# A Minibinder at the Glutamate Loop of DOPA 4,5-Dioxygenase

A glutamate sits in a loop of DOPA 4,5-dioxygenase from Pseudomonadota, offering a partner both a charged side chain and a stretch of backbone for hydrogen bonding. This enzyme is the target of a 91-residue minibinder.

Target sequence: MQTFHGHIYFLENEIDRAAIIRENIAKAFPQLTYVGRLIAKPVGPHSKPMFEIHIPASEIEKITPVLDEMRQGLSVLIHPVQENELEAHTVGSRWLGEALPLDLKALTKT

Starting binder: QRRLRVDLSGGLSDAELEELLRFLESLYRSQPTARMRELIAFLRAARAARRRVDRAAIVEFFRRRYPGSANLYEEVEDADDTDNIYYLVFN

Predicted starting complex, target first:
Amino acid sequence: MQTFHGHIYFLENEIDRAAIIRENIAKAFPQLTYVGRLIAKPVGPHSKPMFEIHIPASEIEKITPVLDEMRQGLSVLIHPVQENELEAHTVGSRWLGEALPLDLKALTKT
Amino acid sequence: QRRLRVDLSGGLSDAELEELLRFLESLYRSQPTARMRELIAFLRAARAARRRVDRAAIVEFFRRRYPGSANLYEEVEDADDTDNIYYLVFN
């Protein structure tokens, strides 16, 4: 089954606010298959703190407009899960709010 | 679907390696990435060869193939961890 990931980014000084937003998202969308903990440091391609959610593809159209309201101005990356992760985070992705630079070297095989 | 809590600092027991493989295989079925497939193959090969698998082995596997993502696999800790237990996080 096709799955998408959402990443909700925040600054370290916004961690309490991000926690409230995360809780609200988890309550609003019981159909999410995963709502991750806040990751307060850069990891992988993500150059800011973020938390991750997993969205079934059948739910993307319903969830996206509500998520756009609930993010409260935080940037959100939505991308498909697929074999080629670089493509997923570039041509396959979309942003809610301000698009942020990603560390794409993290997704590049050598 | 979620993180698997694994103490990687001292190496995986046979039972822990089997649990990790089951978790990753289940995760790969719903979230098939090449990186996940490669990790599963690495762990299966280690099991077949009876090689010890610890944190250093997993980090080195990824460092060789995805050196730009070293911080993803080397230093990610759950906020709940107080005893050097690591969660594998897949983005």
């Amino acid at each position: 089954m096709q799955t998408f990931h959402g990443h909700i980014y925040f600054l370290e000084n916004e961690i309490d606010r991000a926690a409230i937003i995360r809780e609200n998202i988890a309550k609003a969308f019981p159909q999410l298959t995963y709502v991750g903990r806040l990751i307060a440091k850069p990891v992988g391609p993500h150059s800011k703190p973020m938390f991750e959610i997993h969205i079934p593809a059948s739910e993307i159209e319903k969830i996206t407009p509500v998520l756009d309201e609930m993010r409260q101005g935080l940037s959100v990356l939505i991308h498909p899960v697929q074999e080629n992760e670089l493509e997923a985070h570039t041509v396959g992705s979309r942003w809610l709010g301000e698009a942020l630079p990603l560390d794409l070297k993290a997704l590049t095989k050598t | 679907q979620r993180r698997l809590r694994v103490d990687l600092s001292g190496g995986l027991s046979d039972a822990e390696l089997e649990e990790l493989l089951r978790f990753l295989e289940s995760l790969y079925r719903s979230q098939p990435t090449a990186r996940m497939r490669e990790l599963i193959a690495f762990l299966r090969a280690a099991r077949a060869a009876r090689r010890r698998v610890d944190r250093a082995a997993i980090v080195e596997f990824f460092r060789r193939r995805y050196p730009g993502s070293a911080n993803l696999y080397e230093e990610v800790e759950d906020a709940d961890d107080t005893d050097n237990i690591y969660y594998l996080v897949f983005n």

All structures and binding effects described here are computed, and none has been measured. The glutamate is target Glu83, which meets binder Tyr28, Pro32, Ala34 and Arg37 around the turn from helix 1 into helix 2. Binder residues 64 to 69 lie along the target's tail, from Ala106 to Thr110. Each trial alters the template, meaning the best design so far, and is judged against it.

## The target's tail and the Glu83 loop

Trial 1, p.Arg65Leu + p.Glu75Gln, ranks far worse than the starting template. Binder Arg65, in helix 3, forms a backbone hydrogen bond with target Thr110 while holding its positive charge near target Lys109. Binder Glu75, in helix 4, has no steady partner. Leucine would remove the apparent repulsion, yet the variant cannot be placed reliably on the target, and neither change can be singled out.

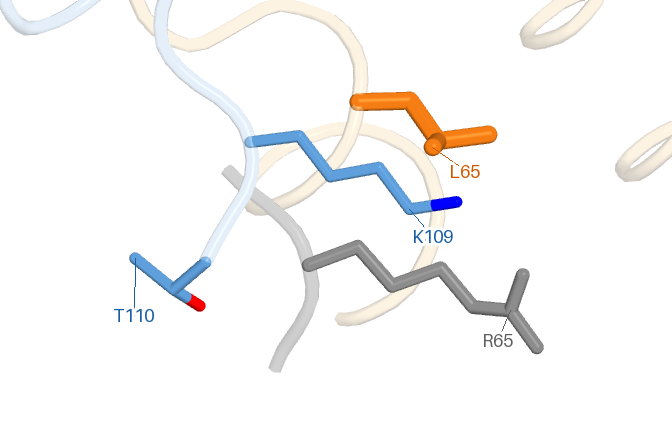
The p.Arg65Leu change is overlaid on the template's pose, with the old side chain gray, the new one orange, and target Lys109 and Thr110 blue. Here and below, any dashes link polar atoms that lie close in one sampled model; a bond that most other predictions lack is treated as absent in the text.

In trial 2, p.Leu27Ala + p.Thr33Ser is predicted to impair binding severely. Binder Thr33 rests against target Glu85 from the loop after helix 1, whereas Leu27, within that helix, makes no lasting contact. Both replacements remove carbon, which might loosen the interface, the binder's own fold or both. No dependable pose emerges to distinguish these possibilities.

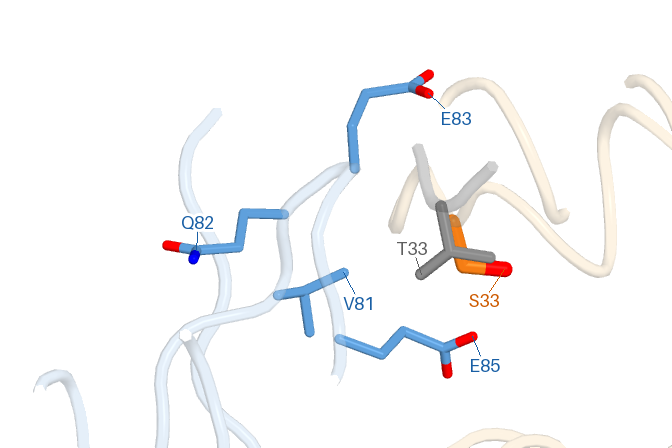
Laid onto the template's pose, p.Thr33Ser appears with target Val81, Gln82, Glu83 and Glu85.

Trial 3 makes the single change p.Arg37Asn, which is expected to reduce affinity greatly. Binder Arg37 reaches from helix 2 to form a salt bridge with target Glu83. Asparagine is shorter and neutral, and with it the binder's position becomes uncertain. Because nothing else is altered, this trial points directly to the arginine, probably through its charge and reach.

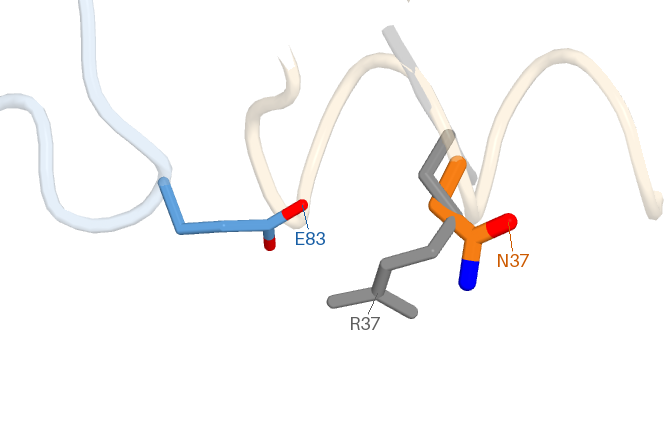
Target Glu83 is shown beside p.Arg37Asn, superimposed on the template's pose.

The pair in trial 4, p.Pro32Leu + p.Ala34Glu, scores far below the template. Both original binder residues bond through their backbones to the backbone of target Glu83, and Ala34 also nestles against it. The variant has no trustworthy pose. Leucine may relax a turn that proline holds in shape, while the new glutamate would bring negative charge to an acidic loop.

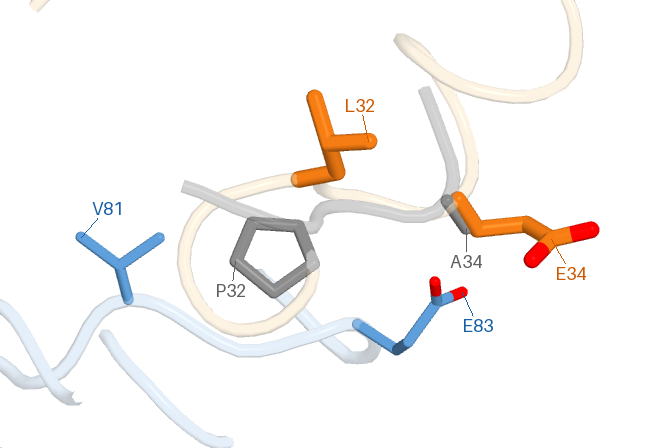
An overlay on the template's pose shows p.Pro32Leu + p.Ala34Glu with target Val81 and Glu83.

Trial 5, p.Ala34Lys + p.Arg35Leu, is predicted to be very harmful. In the template, binder Arg35 lies against target Glu85 and pairs with its charge, which leucine cannot do. Lysine at binder position 34 might seem to complement target Glu83, but it could crowd the close approach of the backbones. With no reliable placement for the variant, both explanations remain inferences.

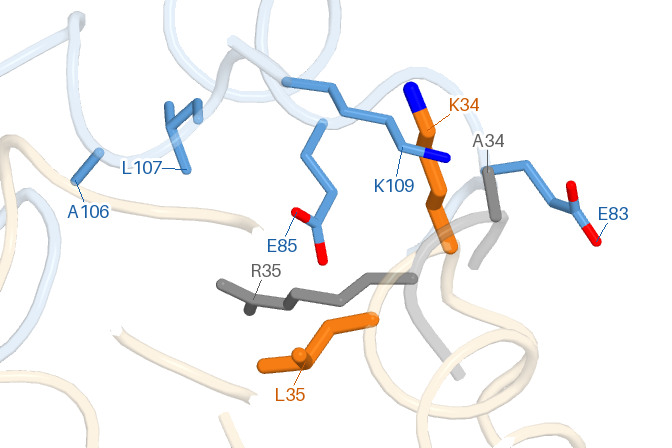
The changes p.Ala34Lys + p.Arg35Leu are drawn with target Glu83, Glu85, Ala106, Leu107 and Lys109.

With p.Gln1Met + p.Arg65Phe, trial 6 ranks worse. Binder Gln1 only grazes target Thr33, while binder Arg65 holds the backbone of target Thr110, and the variant's contacts cannot be assigned with confidence. Both hydrophobic replacements of Arg65 accompany a loss, suggesting that this position prefers a polar side chain, although neither is tested alone.

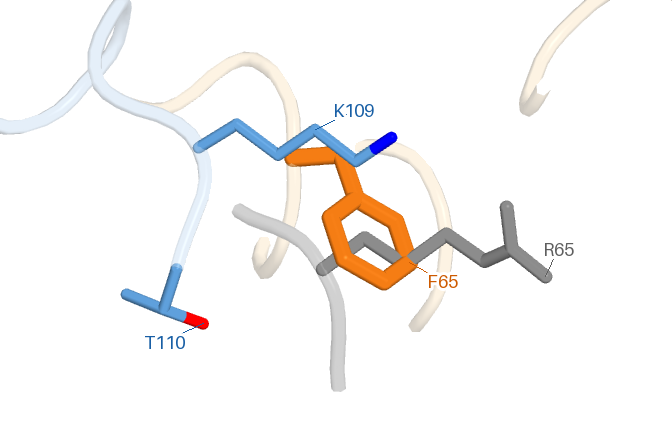
Target Lys109 and Thr110 accompany p.Arg65Phe, overlaid on the template's pose.

Trial 7 introduces p.Tyr66Thr and is predicted to impair binding sharply. From the loop after helix 3, binder Tyr66 lies across target Leu107, Thr108 and Lys109. The threonine variant finds no convincing position. A small, branched side chain probably cannot replace the broad surface that the aromatic ring presents to the tail.

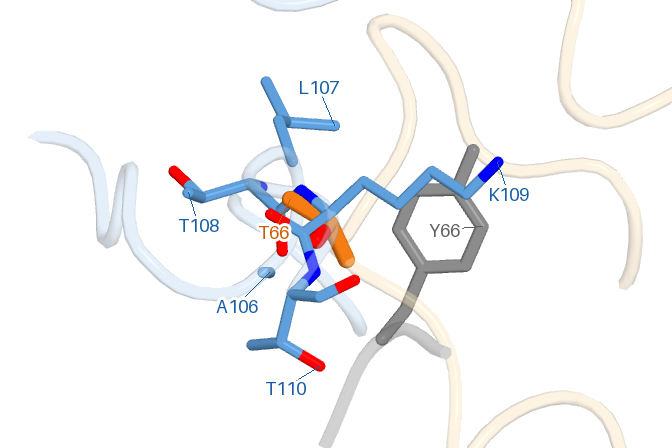
Set onto the template's pose, p.Tyr66Thr is shown with target residues Ala106 through Thr110.

In trial 8, p.Pro32Asp scores far below the template. The hydrogen bond from binder Pro32 to target Glu83 uses backbone atoms, so aspartate could in principle preserve it, yet the modelled complex becomes unreliable. The turn may need proline's rigidity, or the added carboxylate may be unwelcome beside the target's glutamate. Side-chain identity can matter even when the contact belongs to the backbone.

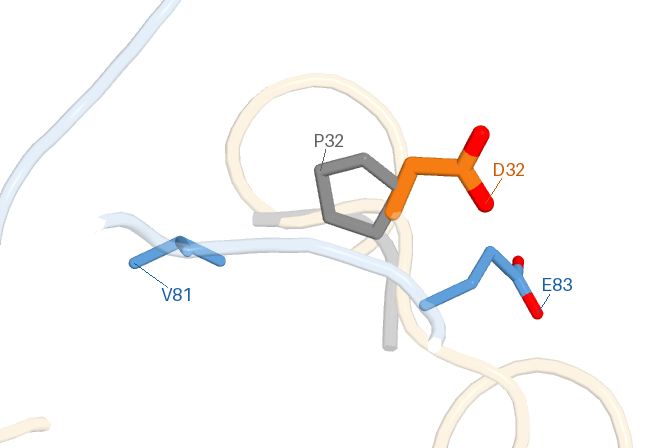
The p.Pro32Asp change is superimposed on the template's pose near target Val81 and Glu83.

Trial 9, p.Ala34Ile + p.Arg37Lys, is expected to reduce affinity. Both binder positions face target Glu83 in the template, and the variant's pose is uncertain. Isoleucine adds bulk where alanine fits closely, while lysine keeps the positive charge but lacks arginine's flat, hydrogen-bonding guanidinium group. The retained charge may explain why the loss is milder than with asparagine.

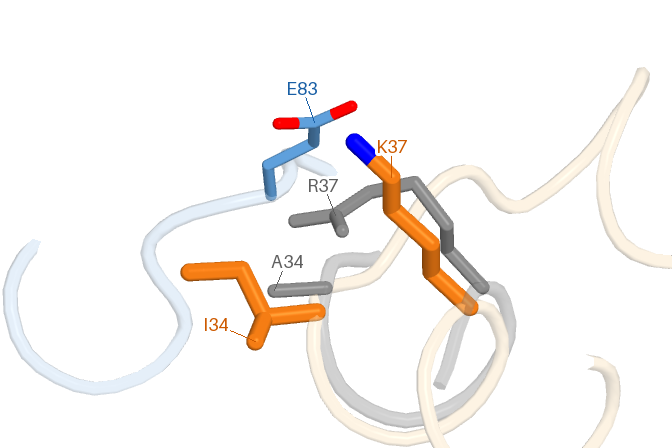
Target Glu83 is drawn with p.Ala34Ile + p.Arg37Lys.

Combining p.Thr33Pro + p.Ala34Glu, trial 10 ranks far worse. Binder Thr33 originally leans on target Glu85 and binder Ala34 on target Glu83, but no credible arrangement emerges for their replacements. Proline may distort the entry into helix 2, and glutamate again risks repulsion. Every larger residue tried at binder position 34 accompanies a loss, though always alongside another change.

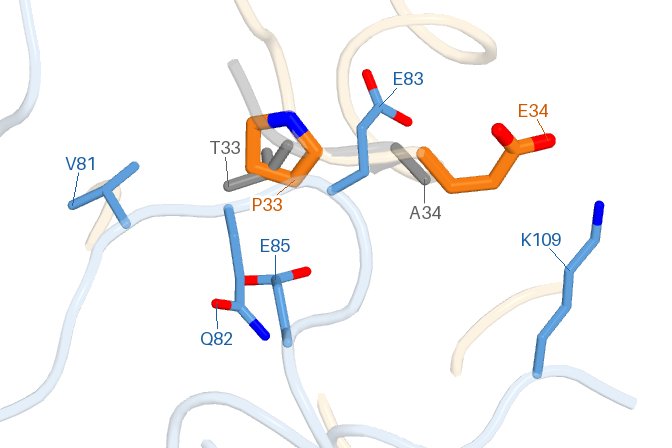
Overlaid on the template's pose, p.Thr33Pro + p.Ala34Glu appears with target Val81, Gln82, Glu83, Glu85 and Lys109.

Trial 11, p.Pro67Ser + p.Leu72Gln, is predicted to be harmless, ranking about level with the template. Binder position 67 trades packing against target Thr110 for a backbone hydrogen bond with target Thr108. Binder Gln72 brushes target Ala106 where leucine had no steady contact, while binder Ser69 stops resting on that alanine. These exchanges appear to cancel, and the starting design remains the template.

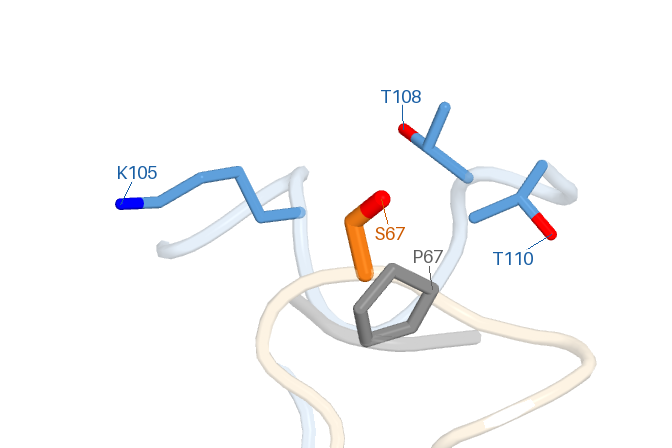
With the old binder laid onto the new pose, p.Pro67Ser is shown beside target Lys105, Thr108 and Thr110.

## Helix 5 and the turn into helix 2

In trial 12, p.Ile85Leu ranks far better and becomes the template. Neither side chain at this position in binder helix 5 touches the target steadily, so direct contacts do not explain the gain. Leucine generally suits a helix better than isoleucine and may adjust how the binder sits.

Elsewhere, binder Pro32 gains a backbone hydrogen bond with target Gln82, and binder Glu74 gains a salt bridge with target Lys41. Binder Ser69 switches from packing against target Ala106 to bonding with its backbone. Binder Arg2 leaves target Tyr34, and binder Arg3 no longer lies near the like charge of target Arg37.

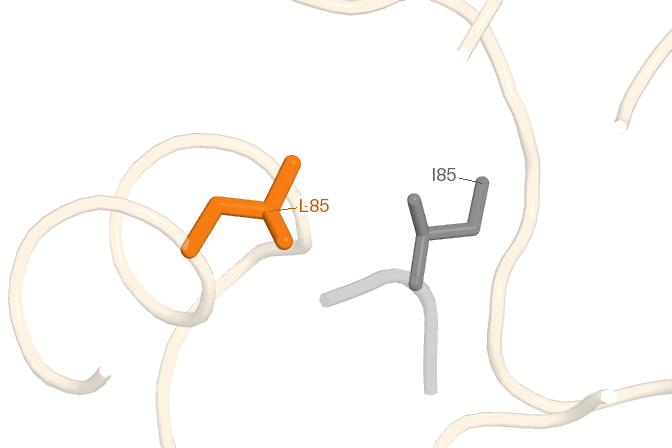
The p.Ile85Leu change is shown with the old binder laid onto the new pose and no target residue near enough to draw.

Trial 13, p.Glu38Asp + p.Asp83Ser, scores below the new template. Binder position 38 keeps its salt bridge with target Lys109, but Ser83 in binder helix 5 scarcely reaches target Tyr34, to which aspartate was hydrogen bonded. Binder Arg35 also loses its salt bridge with target Glu85, and binder Arg37 comes near the positive target Lys109. The cost could arise in either helix.

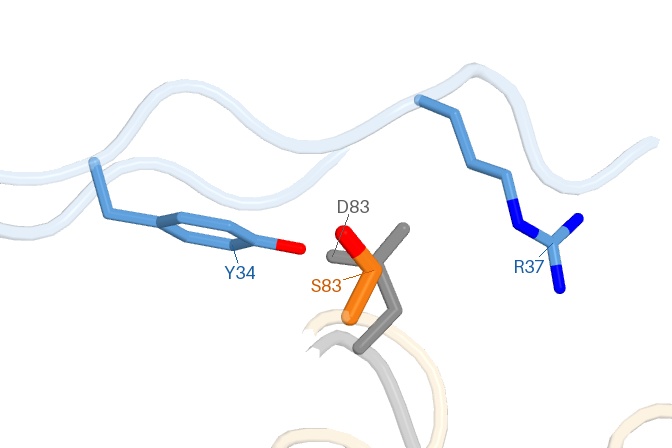
Target Tyr34 and Arg37 are drawn around p.Asp83Ser.

For trial 14, p.Gln31Leu + p.Arg37Glu is predicted to be very harmful. Leucine preserves binder Gln31's packing against target Thr3 and Val81 but cannot supply its hydrogen bond to target His5. At binder position 37, attraction to target Glu83 turns into a meeting of like charges. Binder Tyr28 also stops packing against that glutamate, and binder Pro32 loses its backbone bonds to target Gln82 and Glu83. Trial 3 makes the charge reversal a likely contributor, without clearing the leucine.

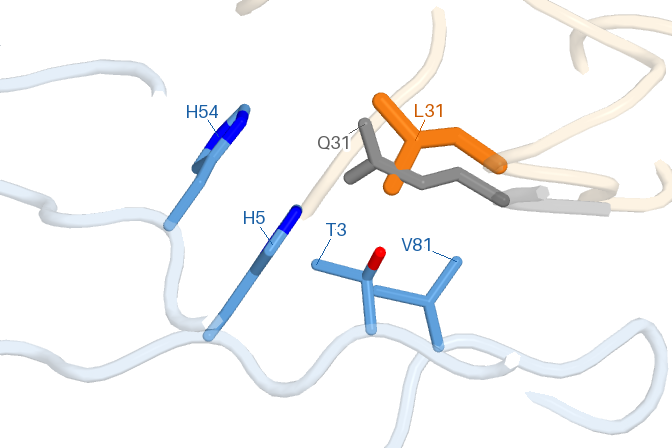
The p.Gln31Leu change appears among target Thr3, His5, His54 and Val81.

## The histidine cluster and the flanking contacts

Trial 15, p.Gly68Ala + p.Asn91Gln, is expected to enhance affinity, and both changes enter the template. Binder Gly68 only skims target Lys105 and Ala106, whereas alanine, with its added methyl group, packs against Lys105. At the binder's C-terminus, Gln91 retains asparagine's backbone hydrogen bonds to target His7, His46 and His89 and its packing against target Pro45 and Leu107, but gives up the bonds to target Glu85. The alanine provides the visible new contact, though credit cannot be divided.

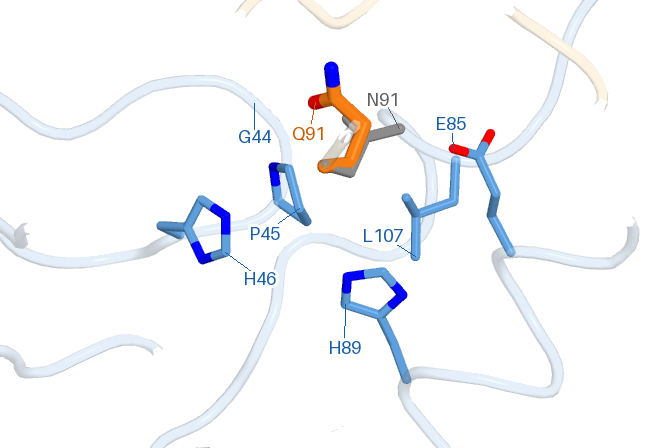
Target Gly44, Pro45, His46, Glu85, His89 and Leu107 surround p.Asn91Gln.

In trial 16, p.Met36Ala + p.Val89Leu is predicted to impair binding. Binder position 36 has no steady target contact before or after, and position 89 stays in only glancing contact with target Glu85. However, binder Pro32 and Ala34 lose backbone-to-backbone bonds with target Gln82 and Glu83, respectively, and binder Thr33 comes away from target Glu85. Methionine may support this turn from within, or the larger leucine may displace it.

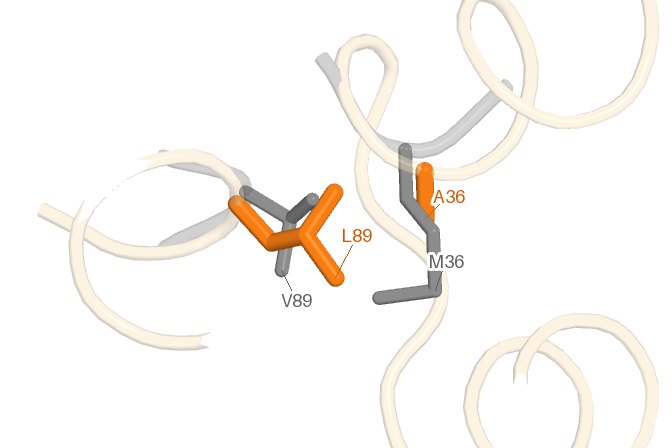
The changes p.Met36Ala + p.Val89Leu are shown with no target residue within drawing range.

With p.Asp7Arg + p.Asn84Phe, trial 17 scores above the template, and both changes are carried forward. Binder position 7, in a loop, has no stable target partner in either form. In helix 5, phenylalanine surrenders binder Asn84's hydrogen bond to target Arg37 without a steady replacement. Binder Arg64 also loses its bond to target Thr110, and binder Asp83 its packing against target Tyr34. The contacts do not explain the improvement, which may originate within the binder.

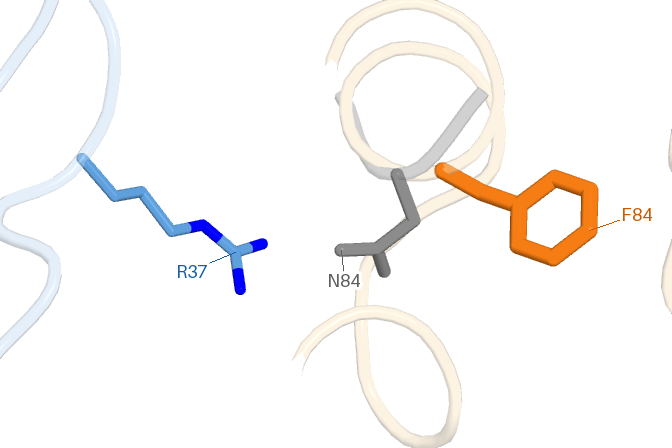
Target Arg37 is shown next to p.Asn84Phe.

Trial 18, p.Glu38Gly, is predicted to be harmless, with no clear gain, so the template stands. Glycine removes the salt bridge from binder helix 2 to target Lys109, and binder Glu75 stops packing against target Lys41. That bridge appears dispensable, perhaps because water competes well for charges on the target's tail.

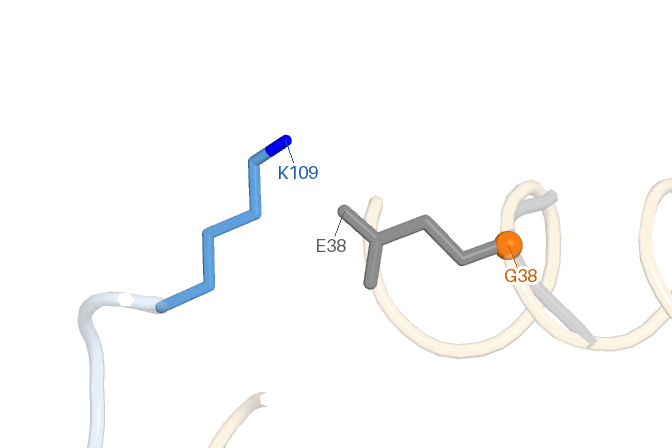
The p.Glu38Gly change is drawn with target Lys109.

## The interface as a whole

The best design is that of trial 17, which carries p.Asp7Arg + p.Gly68Ala + p.Asn84Phe + p.Ile85Leu + p.Asn91Gln. It ranks far better than the start, and its interface is predicted with confidence.

Final binder: QRRLRVRLSGGLSDAELEELLRFLESLYRSQPTARMRELIAFLRAARAARRRVDRAAIVEFFRRRYPASANLYEEVEDADDTDFLYYLVFQ

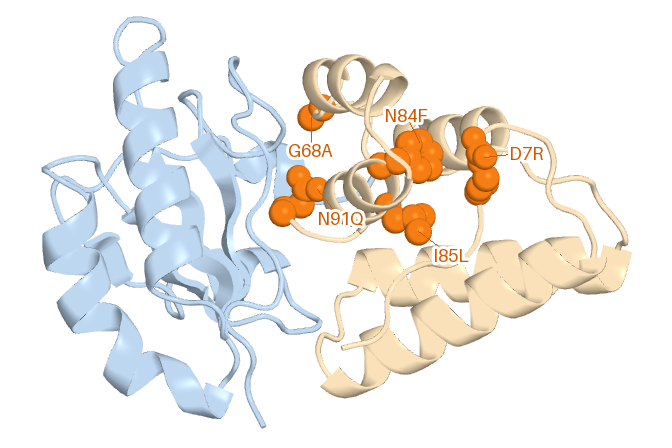
The whole final complex shows the target in pale blue, the binder in pale orange, and side chains that differ from the start as orange spheres.

At the target's Glu83 and Glu85, the predictions favor a compact turn backed by positive charge. Single changes support proline at binder position 32 and arginine at 37. Paired changes more tentatively support Gln31, Thr33, a small Ala34 and Arg35. Along the target's tail, the predictions favor the binder's aromatic Tyr66, probably helped by Arg65 and Ala68, while its Glu38 is optional.

Near the binder's C-terminus, leucine is favored over isoleucine at position 85, apparently for indirect reasons. In the final model, binder Tyr86, Tyr87 and Phe90 cover a target surface that includes Tyr34, Ile39, His54 and Val81, and the backbone of binder Gln91 meets the histidine cluster. Binder Glu74 and Glu75 pair with target Lys41, and binder Asp80 and Asp83 with target Arg37, although no trial isolates these contacts.

The predictions argue against placing acidic residues beside the glutamate loop, adding bulk at binder position 34 or shrinking the binder's Tyr66. They favor keeping those close contacts intact while exploring the positions that support them.